# A minibinder on the sheet of a velvet domain

The surface covered by this binder was a stretch of β-strands, with an adjoining loop, on a velvet domain-containing protein from Aspergillaceae. It mixed small and hydrophobic side chains with histidines, serines and threonines.

Target sequence: MVSHSAGSSPGSASREYGITFEIEPPAAVRPGTPFTLPVVVAVRPVGSPSDRSVQHLVAHVSLRTEAGTSVASGLAGTLTSSVRSRRGNATSGYAHFRPLSIGQPGRYRIRVMLGAASHSGVTTKEYVDSAVIHVHEGAEAVQCPRPYRIYRGDDRP

Starting binder, 64 residues: SNEDRLILSIGLILFQYMETKPLDKTREDIVVWEDEDGVIRRAKIRWIVKRKDGERVINYEVLN

The binder laid its first helix across the target's strands and paired its third strand with the target backbone at V122 and T124. Nothing here was measured: the structures were computed, and every binding outcome was inferred from them. Each mutant was made from the current lead, initially the starting binder, and compared with it.

## The helix against the sheet

The first mutant changed F to Y at position 15, and predicted binding was weaker. In the lead, this helix residue nestled among target V58, A59, H60, M113, L114, G115 and T124. The mutant could not be placed reliably, but an added hydroxyl plausibly suited that largely nonpolar patch poorly.

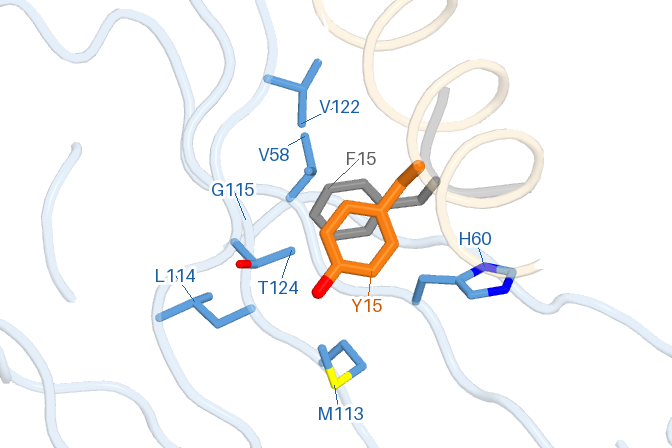
F to Y at position 15 near target V58, H60 and M113, with the old side chain gray, the new one orange and target residues blue. In every panel, a dashed line is a polar contact in that particular model; the discussion ignores those that don't recur across predictions.

With F to P at position 15 and R to W at position 56, predicted binding became far weaker. No dependable complex emerged. Proline removed the aromatic ring and probably disturbed the helix, although tryptophan may also have upset the strand where binder R56 had hydrogen-bonded to target T124.

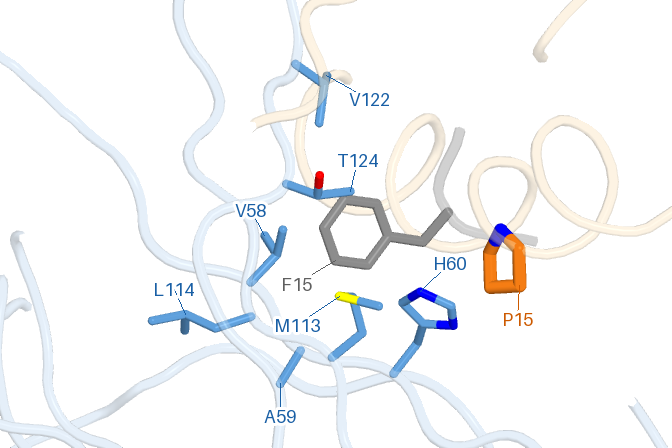
F to P at position 15, overlaid on the earlier design's pose, near target V58, H60 and M113.

Combining I to H at position 7 with M to Y at position 18 also gave much weaker predicted binding. Binder I7 had rested against target H56, A117, S118 and H119, while binder M18 only grazed target V122 and T124. The mutant's placement was uncertain, and either the polar histidine or the bulky tyrosine could have been responsible.

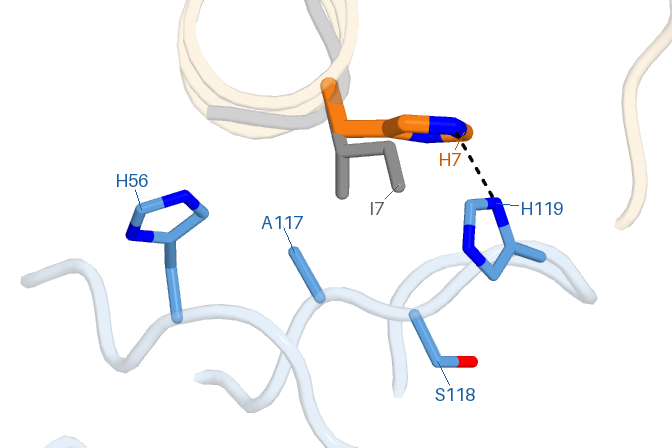
I to H at position 7, beside target H56, A117, S118 and H119.

The next mutant paired F to Y at position 15 with E to K at position 55, and was predicted to bind more weakly. This time the tyrosine occupied the phenylalanine's patch and hydrogen-bonded to the backbone of target M113 and L114. Binder K55 exchanged the glutamate's salt bridge with target K125 for one with target E16, but lay near the like charge of K125. The new polar bonds evidently brought no net gain.

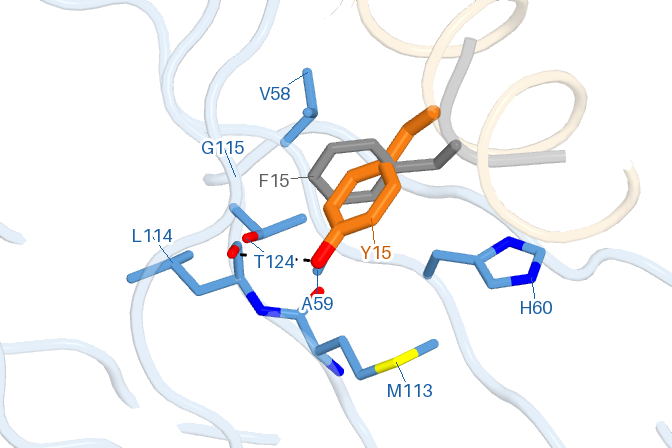
F to Y at position 15, among target V58, H60, M113 and L114.

Predicted binding was far weaker after F to W at position 15 alone. The model settled on no clear arrangement. Tryptophan's double ring was presumably too large for the space over target A59 and G115, so aromatic character was not enough.

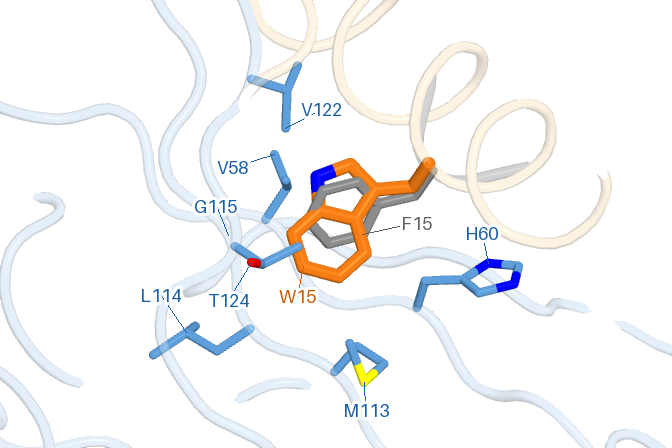
F to W at position 15, near target V58, M113, G115 and T124.

Changing L to Y at position 14 likewise left predicted binding much weaker. The leucine had leaned on target V122, and the mutant had no trustworthy binding geometry. A longer, rigid ring may have crowded the junction of the helix and the paired strands.

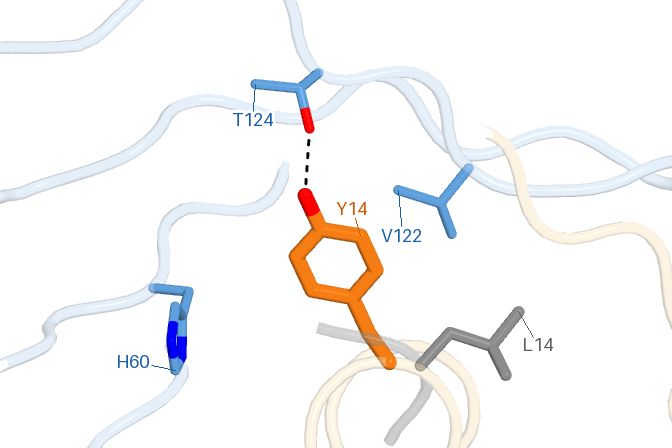
L to Y at position 14, near target H60, V122 and T124.

A mutant with L to K at position 14 and F to L at position 15 was expected to bind far more weakly. Its position on the target was unresolved. Lysine could have brought a charge against target V122, and leucine offered less surface than phenylalanine, but their effects could not be separated.

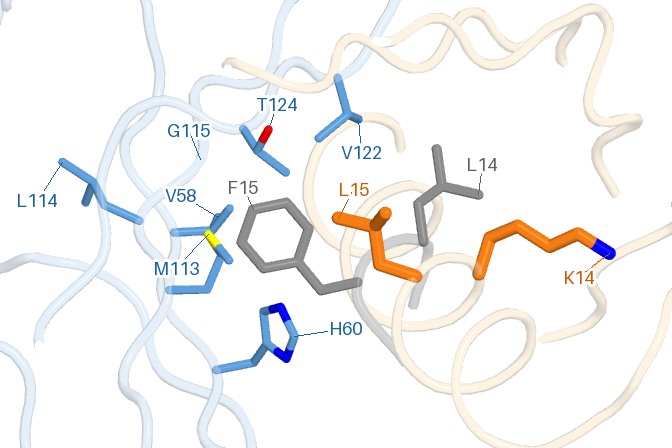
F to L at position 15 and L to K at position 14, superimposed on the earlier design's pose, near target V58, M113 and V122.

After L to E at position 8, predicted binding was essentially unchanged. Leucine had touched target S82; glutamate hydrogen-bonded to it, reached target H56 and formed a salt bridge with target R84. Meanwhile, binder D4 traded its side-chain contacts with target H56 for a backbone hydrogen bond. This polar rim seemed to tolerate charge without rewarding it, and the starting binder remained the lead.

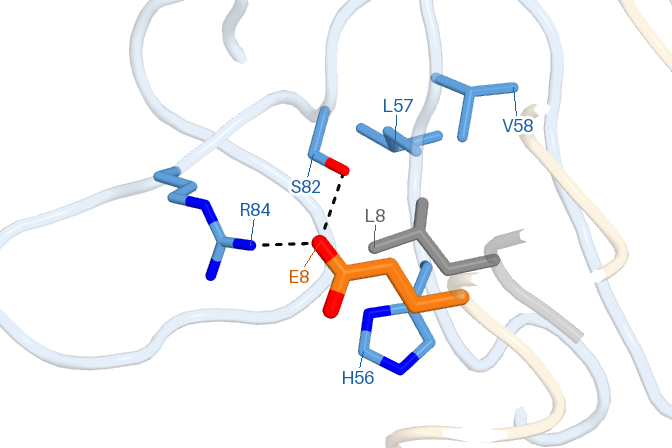
L to E at position 8, beside target H56, S82 and R84.

## The paired strand and its neighbors

Together, E to H at position 34 and E to K at position 55 made predicted binding stronger. Binder position 34 had no consistent target contact before or after. Position 55 gave up its contact with target T123 and its salt bridge with target K125, and instead lay against T124 and K125. These contacts did not explain the gain, and neither mutation could be credited alone. Both were carried forward.

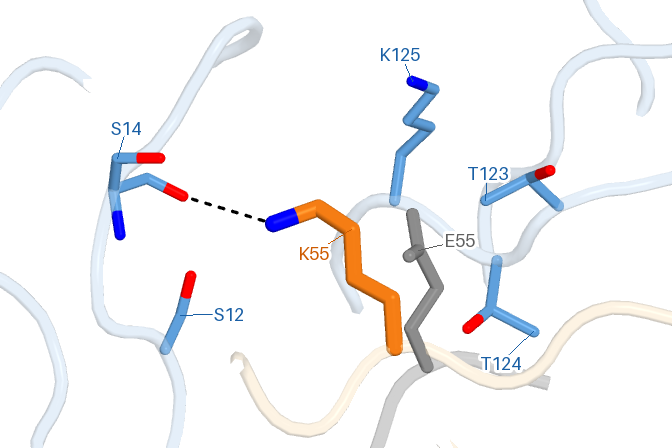
E to K at position 55, near target T123, T124 and K125.

Against this new lead, E to R at position 19 with Y to K at position 60 gave far weaker predicted binding. Binder E19 had touched target H60, while binder Y60 had covered the target loop from H119 to G121 and hydrogen-bonded to the backbone of S118 and H119. The mutant could not be positioned with confidence. A flexible lysine was probably a poor substitute for that ring, though the charge reversal may have contributed.

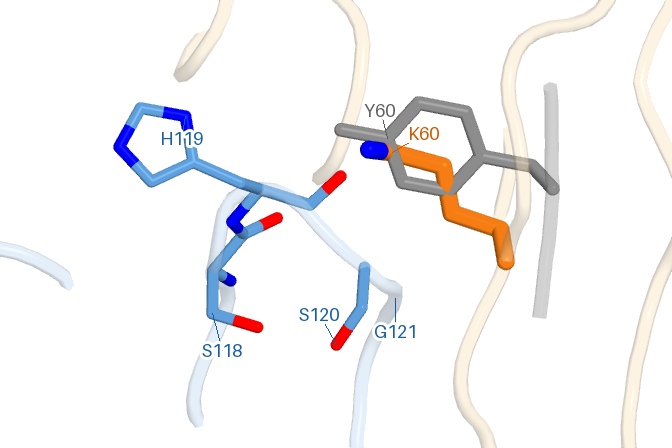
Y to K at position 60, overlaid on the earlier design's pose, beside target S118, H119, S120 and G121.

Much weaker predicted binding also followed I to K at position 7 with R to T at position 56. No reliable complex was obtained. Binder R56 had held target T124 through backbone hydrogen bonds, which threonine could in principle retain. Suspicion therefore fell on losing the hydrophobic isoleucine beside target A117, as with the earlier histidine, although neither mutant isolated that position.

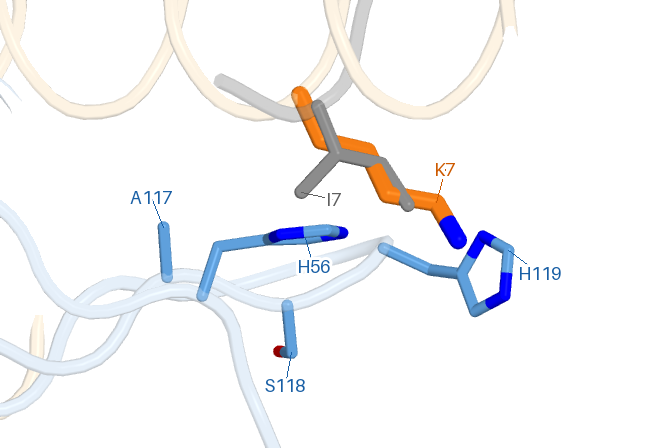
I to K at position 7, beside target H56, A117, S118 and H119.

## The ends of the helix

Predicted binding grew stronger with N to D at position 2 and K to L at position 21. Neither site made lasting contact with the target in either design. Elsewhere, binder E3 gained a hydrogen bond to target H119, and binder E19 gained one to target S62 plus a salt bridge with target R64. The mutations may have acted indirectly, by adjusting the helix and the following loop. This mutant became the current lead.

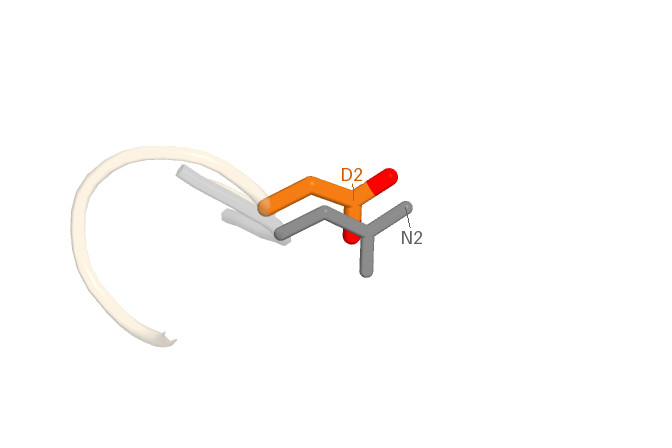
N to D at position 2, with no target residue close enough to be drawn.

On its own, E to R at position 19 made predicted binding weaker. The glutamate's bonds to target S62 and R64 disappeared, as did binder E3's bond to target H119. The new arginine sat close to target R64, so repulsion had probably replaced attraction.

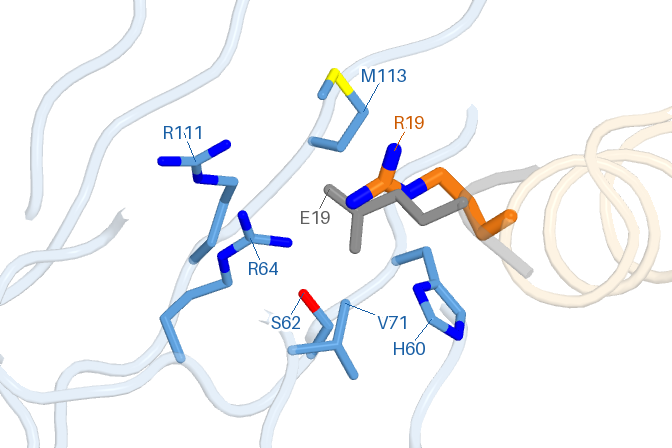
E to R at position 19, near target H60, S62, R64 and R111.

## The helix face and the flanking strands

A mutant carrying L to F at position 12 and D to S at position 53 showed weaker predicted binding. Phenylalanine kept the leucine's contacts with target V58, T80 and S81 and added S82, while binder position 53 remained uninvolved. However, binder E3 and E19 lost their hydrogen bonds to target H119 and S62. The larger ring may have shifted the helix, though the serine could not be excluded as a cause.

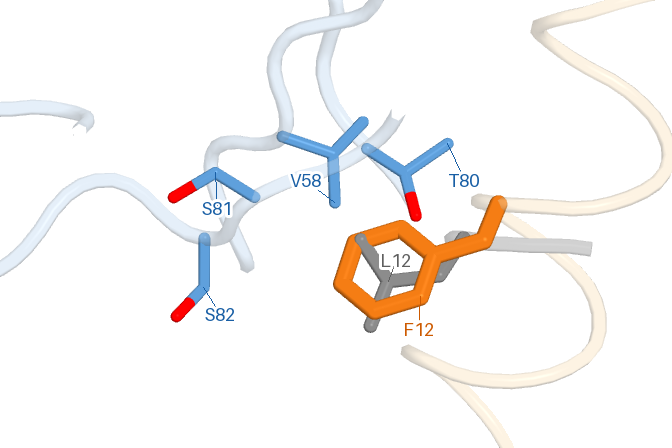
L to F at position 12, beside target V58, T80, S81 and S82.

Predicted binding stayed about level with L to I at position 8 and R to K at position 56. Binder position 8 moved its contact from target S82 to H56, and lysine preserved the backbone hydrogen bonds with target T124. Binder Y60 lost some contacts with the target loop, at no evident net cost. The lead was retained.

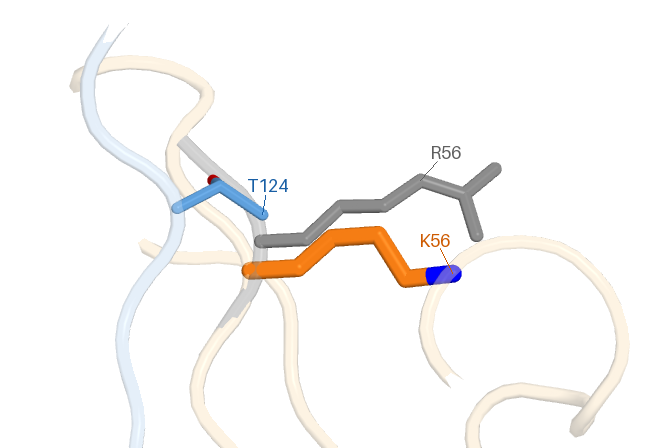
R to K at position 56, beside target T124.

The single mutation R to E at position 51 yielded stronger predicted binding and was kept. Neither side chain, on the binder's second strand, steadily touched the target. Binder M18, E19 and Y60 gained contacts with target T123, M113 and S118, respectively, while others lapsed, including that of binder L14 with target V122. An effect on the binder's charge or fold was possible, but the contacts offered no clear explanation.

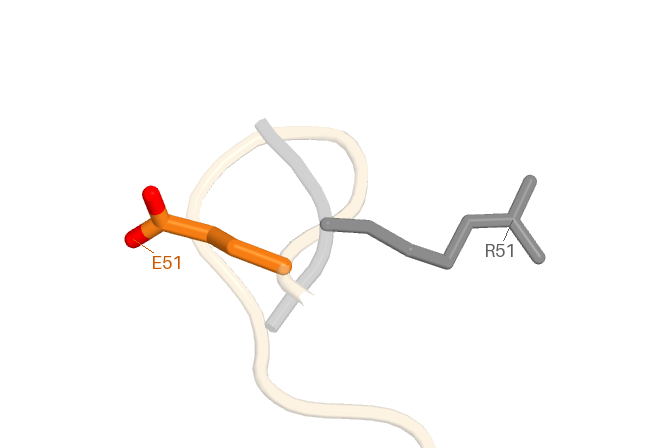
R to E at position 51, with the old binder laid onto the new pose and no target residue near enough to be drawn.

With D to E at position 4 and G to A at position 11, predicted binding was far weaker. Glutamate still touched target H56 but lacked the aspartate's hydrogen bond. Glycine had only brushed target V58, A117 and V122, whereas alanine pressed on V58. Binder E19 gained a salt bridge with target R111, but binder L12 and Y60 lost contacts with target S82 and S118. The added methyl may have wedged the helix outward, though neither mutation was tested alone.

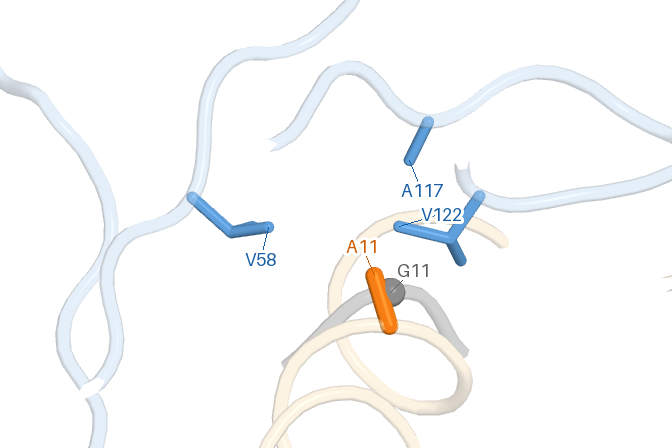
G to A at position 11, near target V58, A117 and V122.

## The interface as a whole

The best design carried N to D at position 2, K to L at position 21, E to H at position 34, R to E at position 51 and E to K at position 55. Its interface was modelled with confidence, and its predicted binding was far stronger than the starting binder's.

Final binder: SDEDRLILSIGLILFQYMETLPLDKTREDIVVWHDEDGVIRRAKIRWIVKEKDGKRVINYEVLN

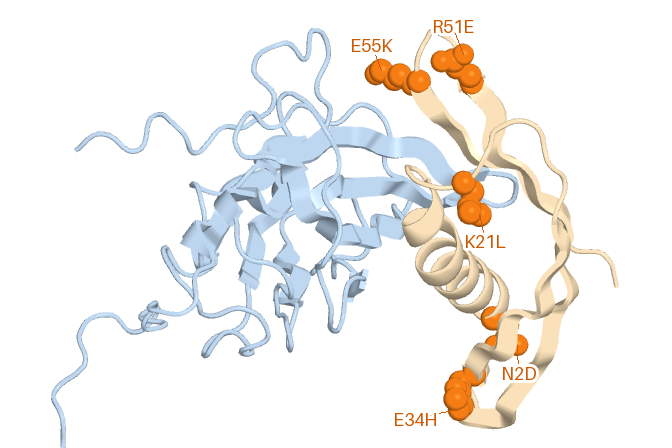
The final complex, with the target pale blue, the binder pale orange and the side chains that differ from the start as orange spheres.

The predictions favored phenylalanine at binder position 15, over the target patch around V58, M113 and G115, and an acidic residue at binder position 19, facing target S62 and R64. They also favored leucine at binder position 14 over tyrosine. With less certainty, because the mutations came in pairs, they supported the binder's hydrogen-bonding D4, aliphatic I7 and L12, minimal G11, and aromatic Y60 against the target loop. Backbone pairing between binder I58 and target V122 anchored the strand in the final model, and binder position 8 tolerated varied chemistry.

The features to avoid, by these predictions, were extra bulk under the helix and positive charge beside target R64. Added contacts did not by themselves mean stronger predicted binding. The gains came with the central side chains left intact and mutations made at the edge of the interface or beyond it.